# Substitutions in a minibinder against a bacterial ABM domain-containing protein

A glycine on the face of a helix is the most distinctive residue of this site on the target, a bacterial ABM domain-containing protein. Having no side chain, it leaves the helix backbone open to whatever a binder lays against it. The binder here is a helical minibinder of 88 residues. Every complex described is a computed model, and every outcome is a prediction drawn from such models rather than a measurement.

Target sequence: MKDQEITVVYKWTAKAEKGNELKAIYEQVEKQMKENEPGALRVDCFFNESTGVLLVLDLFKDSDALGFHLGTTAAGHFPELLQIAQPGPFLFCGEVPEQLQQAAIGMGLDATFAPKAFGFERSIV

Starting binder sequence: MSKKERIVKALKKLVEKAKEKGSPAKFPLIFFAAMGEAFGEESFLEELERVLEFFYKNNLKIFEEIEEAAKEAEEFGEIVREVREKYR

The predicted pose of the binder on its target:
Amino acid sequence: MKDQEITVVYKWTAKAEKGNELKAIYEQVEKQMKENEPGALRVDCFFNESTGVLLVLDLFKDSDALGFHLGTTAAGHFPELLQIAQPGPFLFCGEVPEQLQQAAIGMGLDATFAPKAFGFERSIV
Amino acid sequence: MSKKERIVKALKKLVEKAKEKGSPAKFPLIFFAAMGEAFGEESFLEELERVLEFFYKNNLKIFEEIEEAAKEAEEFGEIVREVREKYR
């Protein structure tokens, strides 16, 4: 079942003096994902104060969960984010259907797609 | 032409108009059109309603931009109005 999971690693680079606003918007993004997207299994946000770079790691249950996120929380916040930060790149790791790839590109994402080749996961009890 | 095909065709036109106007609705409209090309009619209509309900509940400003765009599309506009009426 985990072979359907999709990881997206990406960044937003805040424009000058917009780092706090970028973090605040992404706190709302995380909140909406937590409240509305049960297929969003993990969201981690990392912020570098000196560069203004927000690095984000999203883990989605499958491509349907990714698509829902792109069409809802992401699409809804993109306009305000673009005013205060530079998006990308966006690295989509996993099996992303062609039509969803085209939707991401159509939204203006600097996107790279790669299906899983191999890997392992260690469980810690 | 099926109902889904008519709606997708209308959505593609709305995307172009939203891009020309600089409307933030262009982002969800792009995704709605993509859903229609990927999904069968029942799944498309169900998911479209679910996404519209998300915007009504969580981002009313974007929902209202979608409503404004939808005035130029009969069948899509009906769906948007139904979502608003469901939640008053």
């Amino acid at each position: 079942m985990k072979d359907q999971e999709i990881t997206v690693v990406y960044k937003w680079t805040a424009k000058a003096e917009k780092g706090n606003e970028l973090k605040a918007i992404y706190e709302q993004v995380e909140k909406q994902m937590k409240e509305n997207e049960p297929g969003a299994l993990r969201v981690d946000c990392f912020f570098n104060e000196s560069t203004g770079v927000l690095l984000v790691l999203d883990l989605f249950k499958d491509s349907d969960a990714l698509g829902f996120h792109l069409g809802t929380t992401a699409a809804g916040h993109f306009p305000e984010l673009l005013q205060i930060a530079q998006p990308g790149p966006f690295l989509f790791c996993g099996e992303v259907p062609e039509q969803l790839q085209q939707a991401a590109i159509g939204m203006g994402l600097d996107a790279t797609f790669a299906p899983k080749a191999f890997g392992f996961e260690r469980s810690i009890v | 032409m099926s109902k889904k095909e008519r709606i997708v065709k209308a959505l593609k036109k709305l995307v172009e108009k939203a891009k020309e106007k600089g409307s933030p609705a262009k982002f969800p409209l792009i995704f709605f059109a993509a859903m229609g090309e990927a999904f069968g009619e029942e799944s498309f209509l169900e998911e479209l309603e679910r996404v519209l309900e998300f915007f009504y509940k969580n981002n009313l400003k974007i929902f209202e931009e979608i409503e404004e765009a939808a005035k130029e599309a009969e069948e899509f506009g009906e769906i948007v109005r139904e979502v608003r009426e469901k939640y008053r």

At the start, binder helix 2 places Pro24 on target Pro79, Phe27 in a hydrophobic patch, Phe31 over the glycine (target Gly71) and Ala38 on target Gln99. From binder helix 3, Arg50, Val51, Phe54, Phe55 and Asn58 meet the target along Phe68 to Gly76 and at Gln32 and Asn36. Binder Asn59 and Ile62 also reach target Gly76. Each design is made from, and compared with, the best so far, called the working design.

Design 1. Phe31→Arg, in binder helix 2, is predicted to impair binding severely. The phenylalanine lies against target Gly67, Gly71, Leu100 and Ala103, a surface of bare backbone and nonpolar side chains. The arginine variant has no reliable modeled placement, so its contacts are unknown. A likely cause is that this surface offers no charged partner to compensate for burying a guanidinium group. The starting sequence remains the working design.

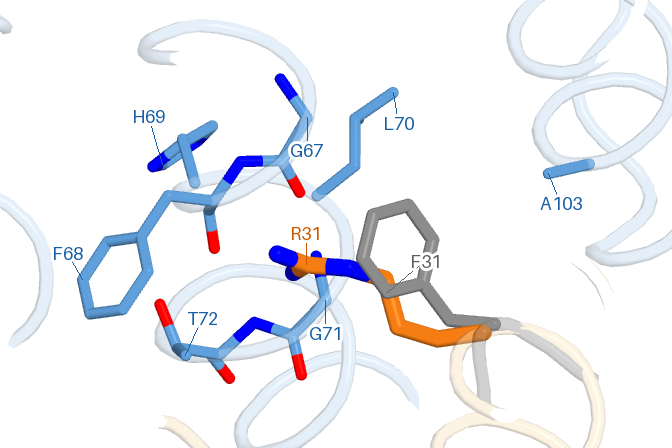
Phe31→Arg is overlaid on the earlier pose near target Gly67, Leu70, Gly71 and Ala103, with the old side chain gray, the new one orange and target residues blue. Each close-up shows one of several predicted models, with close polar atoms joined by dashes; the text counts only contacts that most of the models share.

Design 2. Phe31→Asp gives a far poorer predicted binder and is dropped. The ring that covers the target glycines gives way to a short carboxylate, and the model again cannot settle on a complex. Since both charges fare badly, the trouble is probably the cost of removing water from a charged group here, whatever its sign.

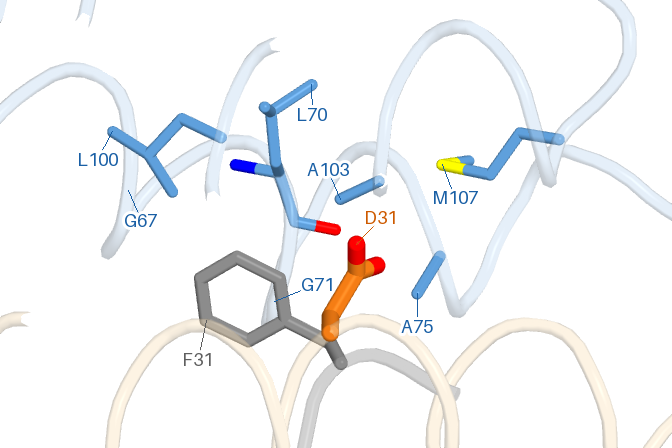
Phe31→Asp is shown with target Gly67, Leu70, Gly71, Leu100 and Ala103.

Design 3. Pro28→Phe + Phe55→Thr comes out far behind in the prediction. In the working design, binder Pro28 in helix 2 only grazes target Ala75, while Phe55 in helix 3 rests on target Gly71, Thr72 and Gly76. The variant yields no trustworthy contacts. A ring at position 28 may crowd the target helix, and threonine at 55 may be too short to cover it, but the two effects cannot be separated. Neither substitution is kept.

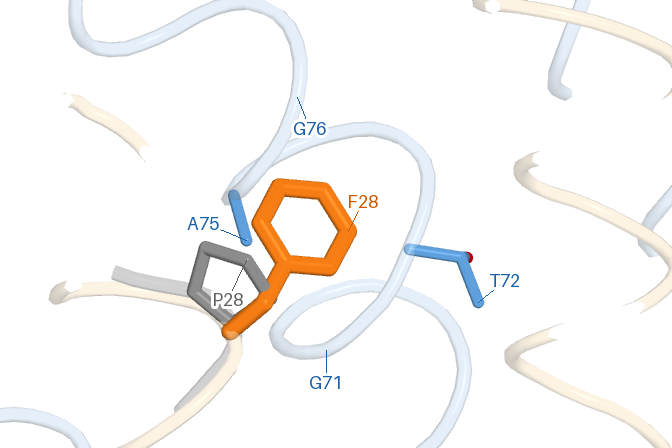
Pro28→Phe is overlaid on the earlier pose beside target Gly71, Thr72, Ala75 and Gly76.

Design 4. With Asn58→Leu, the binder is much less likely to bind, by the model. This asparagine, at the end of binder helix 3, makes a backbone hydrogen bond with target Gln32 and also hydrogen-bonds to target Asn36. Leucine is similar in size, but its side chain cannot pair with these amides, which may be why no dependable complex emerges. Asn58 stays.

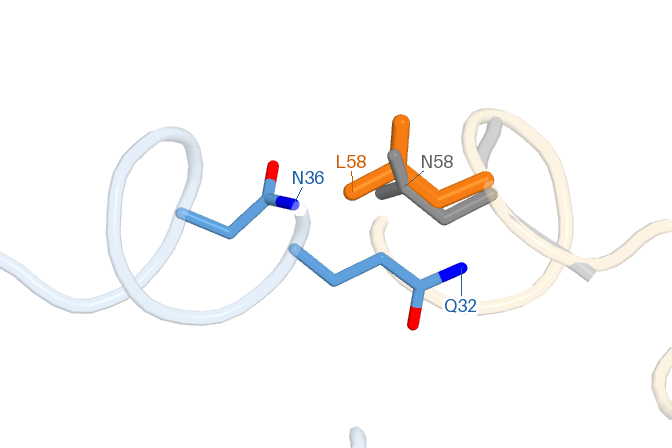
Asn58→Leu is overlaid on the earlier pose next to target Gln32 and Asn36.

Design 5. Phe55→Leu is far inferior by the score and is set aside. The phenylalanine spans target Gly71, Thr72 and Gly76, whereas the leucine variant cannot be placed with any certainty. Leucine preserves the hydrophobic character, so shape appears to matter: a flat ring probably covers this glycine-rich helix face better than a branched chain does.

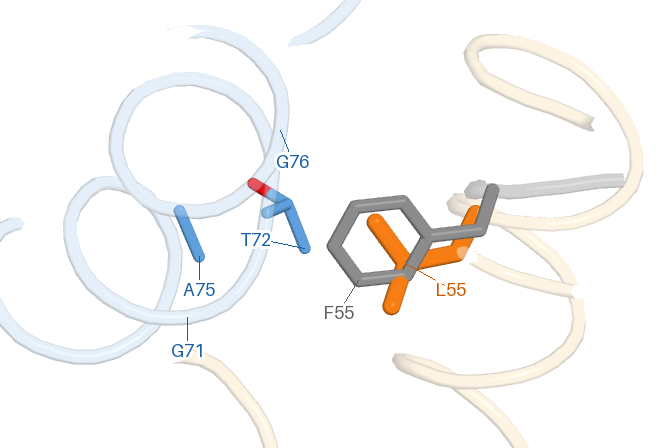
Phe55→Leu is shown against target Gly71, Thr72, Ala75 and Gly76.

Design 6. Phe27→His + Arg50→Tyr is predicted to impair binding greatly. Binder Phe27 sits among target Ala75, Phe78, Pro79, Leu82 and Met107, and binder Arg50 leans on target Phe68. The modeled variant is too uncertain to show where either new side chain goes. A smaller, more polar histidine plausibly suits the hydrophobic patch poorly, although the tyrosine could also be responsible. The working design is unchanged.

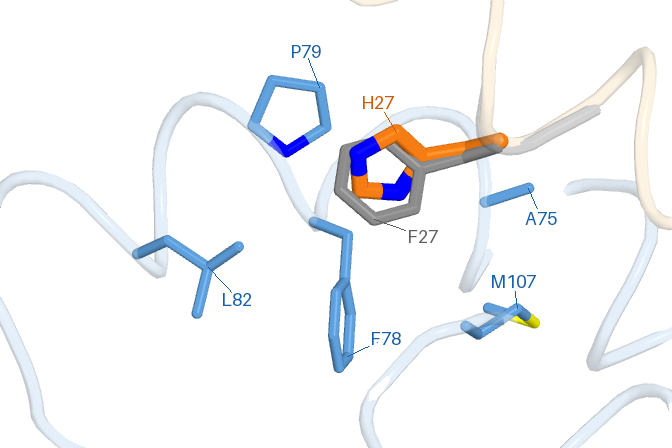
Phe27→His is overlaid on the earlier pose among target Ala75, Phe78, Pro79, Leu82 and Met107.

Design 7. Phe54→Gln, in binder helix 3, makes a much poorer predicted binder. The phenylalanine contacts target Asn36, Thr72 and Thr73. These polar neighbors might seem to suit glutamine, yet the model finds no convincing arrangement for the variant. The ring probably supplies a broad, rigid packing surface that a flexible amide cannot replace. Phe54 is retained.

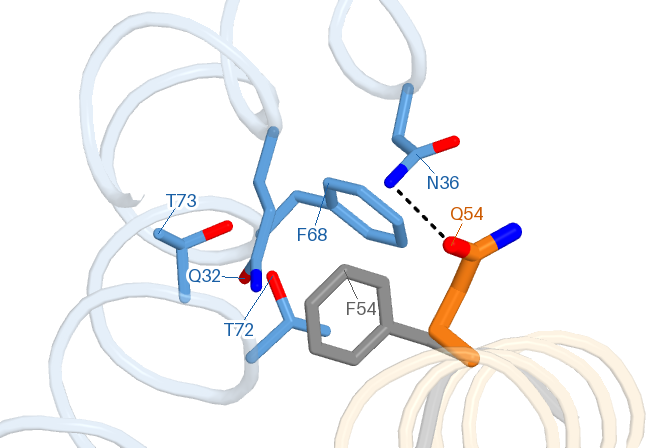
Phe54→Gln is shown with target Gln32, Asn36, Phe68, Thr72 and Thr73.

Design 8. Phe31→Val is predicted to improve binding. Where the ring reaches target Gly67, Gly71, Leu100 and Ala103, valine sits on Leu70 and Gly71. Farther along the binder, Ala34 and Glu37 now meet target Gln99, and Phe39 meets target Asp64. In exchange, binder Asn58 loses its backbone hydrogen bond with target Gln32, and Ile62 leaves target Gly76. A smaller side chain that is still nonpolar may let helix 2 settle closer, without the burial cost of arginine or aspartate. This becomes the working design.

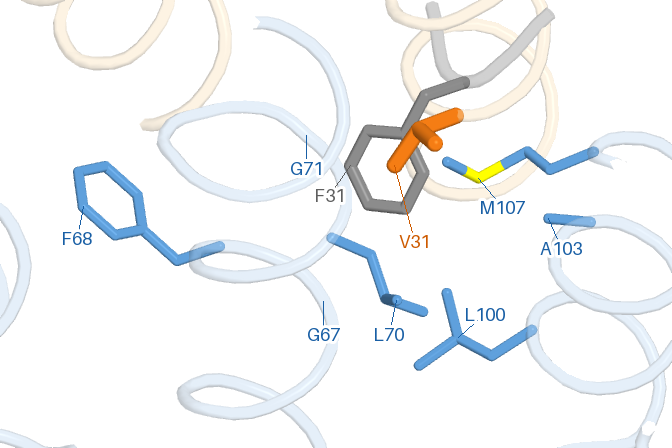
Phe31→Val is shown near target Gly67, Leu70, Gly71, Leu100 and Ala103.

Design 9. Phe27→Tyr + Ala38→Leu, both in binder helix 2, comes out far ahead in the prediction. Tyrosine keeps the ring's contacts with target Ala75, Phe78, Pro79 and Met107, but not Leu82. Alanine at 38 touches only target Gln99, while leucine extends to Pro97 and Leu100 as well. Binder Phe54 loses a contact with target Gln32. The added nonpolar packing of leucine is a plausible source of the gain, but neither substitution is tested alone. Both are carried forward.

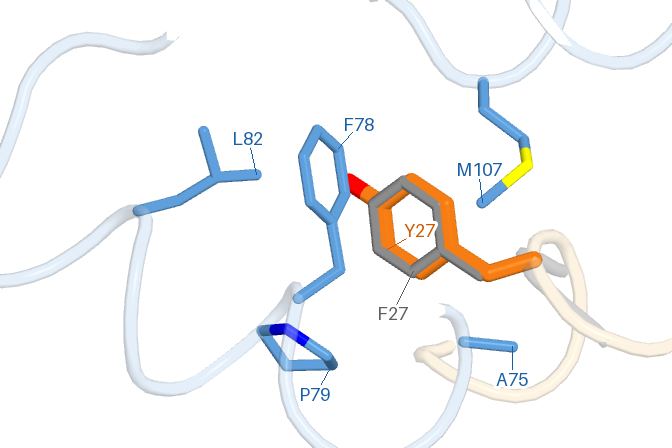
Phe27→Tyr is shown among target Ala75, Phe78, Pro79, Leu82 and Met107.

Design 10. With Val51→Ala, in binder helix 3, the design is superior by the score. Valine presses against target Phe68 and Thr72, which alanine hardly reaches. Meanwhile binder Val31 gains target Met107, and Phe54 regains target Gln32. Trimming this side chain seems to let others seat more closely, so a direct contact is not always worth keeping. Ala51 joins the working design.

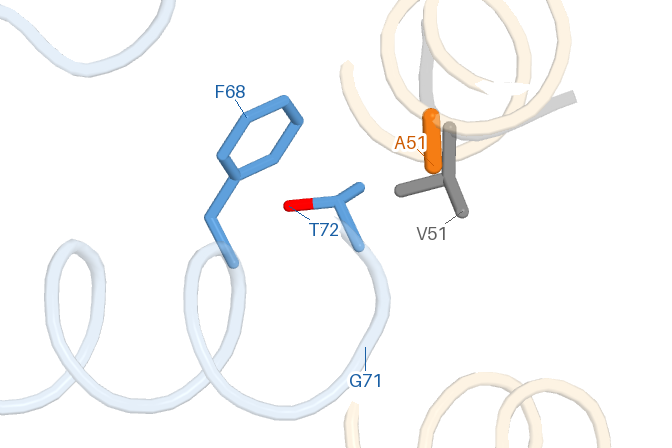
Val51→Ala is shown beside target Phe68, Gly71 and Thr72.

Design 11. Phe54→Tyr leaves predicted binding about the same. Both rings lie against target Gln32, Asn36, Thr72 and Thr73, and the tyrosine adds a hydrogen bond to Gln32. That bond may do little more than replace one with water. Taken with the glutamine variant, this suggests that the ring is what matters at this position. The working design keeps Phe54.

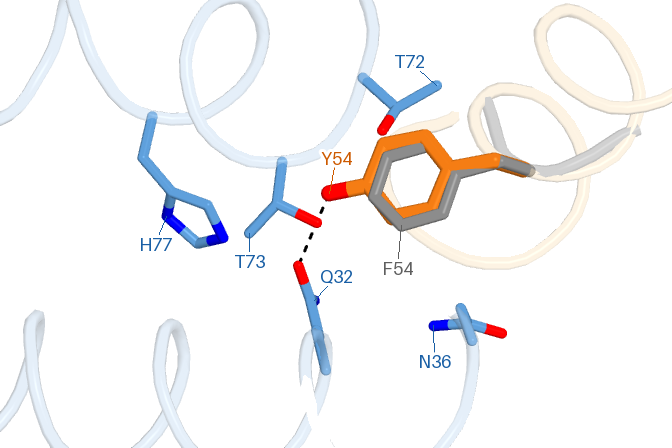
Phe54→Tyr is shown with target Gln32, Asn36, Thr72, Thr73 and His77.

Design 12. Asn58→Asp comes out roughly level in the prediction. In this model of the working design, the asparagine only brushes target Gln32 and Asn36. Aspartate makes a backbone hydrogen bond with Gln32 and a hydrogen bond to Asn36, but brings its negative charge near target Glu35, and these effects may cancel. Unlike leucine in the starting design, it preserves a small polar group at this edge. It is not adopted.

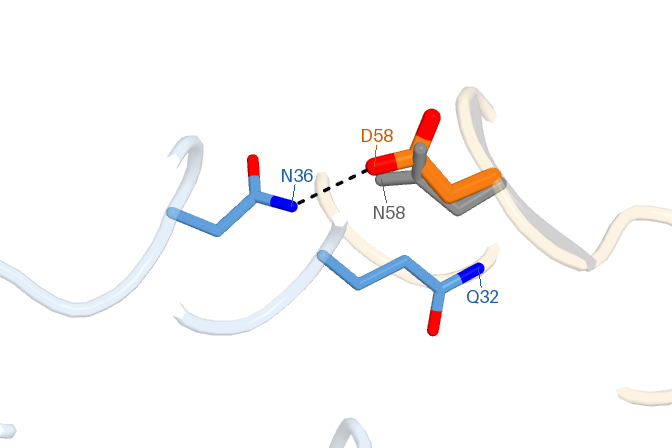
Asn58→Asp is shown next to target Gln32 and Asn36.

Design 13. Pro28→Asp + Phe55→Tyr is far less likely to bind, by the model. Binder residue 28 contacts target Ala75 both as proline and as aspartate. Tyrosine at 55 keeps the ring on target Gly71, Thr72 and Gly76 and adds hydrogen bonds to their backbone. The contacts alone do not explain the drop. A carboxylate against nonpolar Ala75, or the loss of proline's backbone constraint, could be costly, but neither idea is tested separately. The pair is discarded.

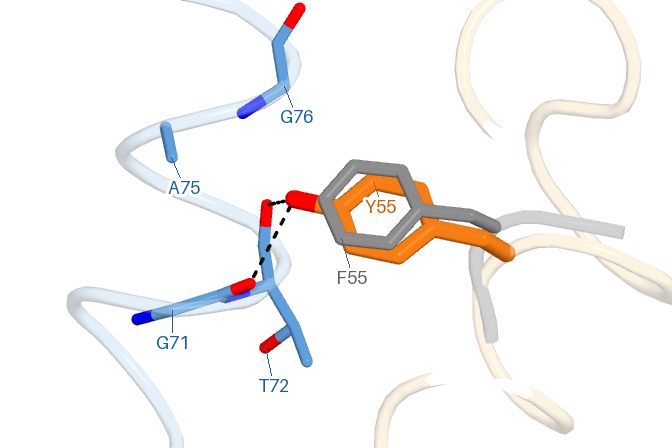
Phe55→Tyr is shown against target Gly71, Thr72, Ala75 and Gly76.

Design 14. Tyr27→Ile gives a much poorer predicted binder. Isoleucine touches the same target residues as tyrosine: Ala75, Phe78, Pro79 and Met107. Its binder neighbors lose contacts, however, with Pro24 leaving target Pro79 and Ile30 leaving target Met107. A side chain that branches close to the backbone may fill the patch less well than a large ring and shift this end of helix 2. Tyr27 stays.

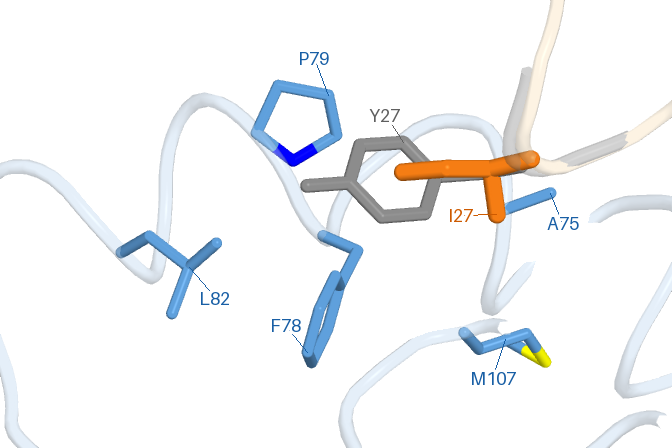
Tyr27→Ile is shown among target Ala75, Phe78, Pro79, Leu82 and Met107.

Design 15. Glu47→Tyr + Phe55→Tyr, both in binder helix 3, is predicted to improve binding. Glutamate at 47 scarcely meets target Phe68, whereas tyrosine lies against Gly67 and Phe68 and hydrogen-bonds to the Gly67 backbone. Binder Tyr55 again adds hydrogen bonds to the backbone of target Gly71, Thr72 and Gly76 while keeping the ring's packing, and binder Met35 gains target Gly67 and Leu100. Each tyrosine's share of the gain is unknown. The result does suggest that the drop in design 13 involves Asp28, alone or in combination. Both substitutions enter the working design.

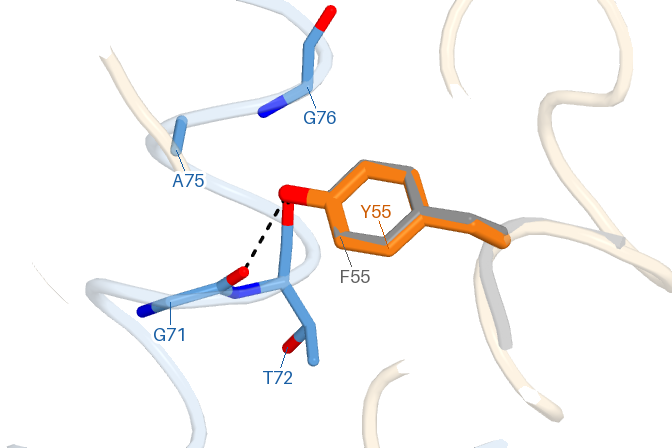
Phe55→Tyr is shown with target Gly71, Thr72, Ala75 and Gly76.

Design 16. Tyr55→Thr is inferior by the score. Threonine makes only a glancing contact with target Gly71, giving up the tyrosine's packing and backbone hydrogen bonds along Gly71, Thr72 and Gly76. Binder Phe54, Asn58 and Asn59 pick up contacts with target Phe68, Gln32 and Gly76 respectively, but these apparently do not make up for the missing ring. This agrees with the leucine result at the same position, and Tyr55 is kept.

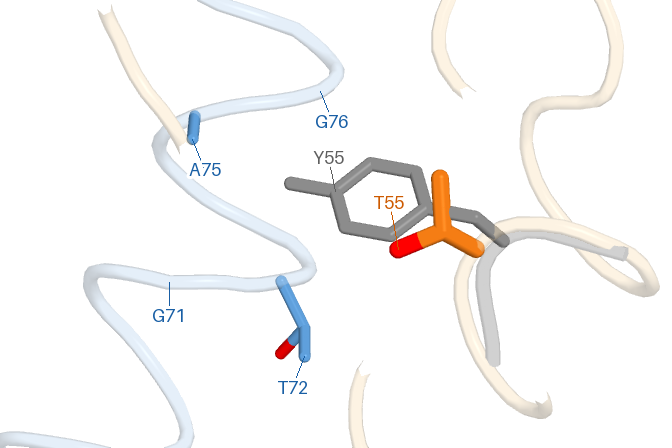
Tyr55→Thr is shown beside target Gly71, Thr72, Ala75 and Gly76.

The best overall is design 15, a far better predicted binder than the start, with a confidently modeled interface. It carries Phe27→Tyr + Phe31→Val + Ala38→Leu + Glu47→Tyr + Val51→Ala + Phe55→Tyr.

Final binder sequence: MSKKERIVKALKKLVEKAKEKGSPAKYPLIVFAAMGELFGEESFLEYLERALEFYYKNNLKIFEEIEEAAKEAEEFGEIVREVREKYR

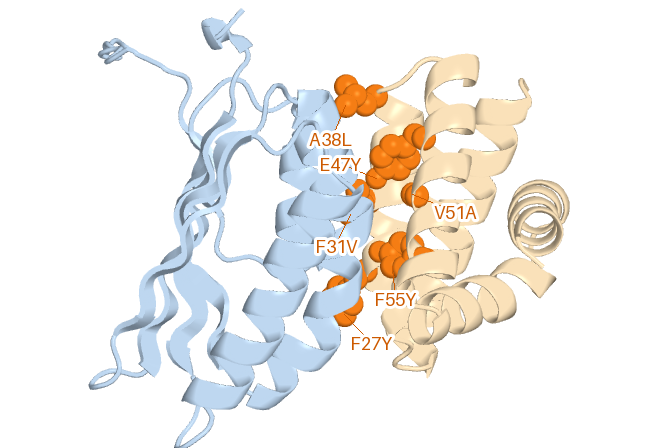
The whole final complex is shown with the target pale blue, the binder pale orange and the side chains that differ from the start as orange spheres.

Against this target, the predictions favor large aromatic rings at binder positions 27, 54 and 55. Position 27 takes phenylalanine or tyrosine in the hydrophobic patch around target Phe78 and Pro79, and either ring serves at 54, over target Asn36, Thr72 and Thr73. The ring at 55 covers the open backbone around target Gly71 and Gly76. Tyrosines at 47 and 55, favored as a pair, both pack against the target helix and hydrogen-bond to its backbone.

Between the rings, the predictions favor small nonpolar side chains: valine at binder position 31, facing target Gly71, and alanine at 51. Toward the edges, they favor leucine at 38, reaching target Pro97 and Leu100 (tested only together with Tyr27), and a small polar residue, asparagine or aspartate, at 58. They argue against a charge at 31, leucine at 58, and replacing the ring at 27, 54 or 55 with a nonaromatic side chain. Proline is the safer choice at 28, although its replacements appear only alongside other substitutions.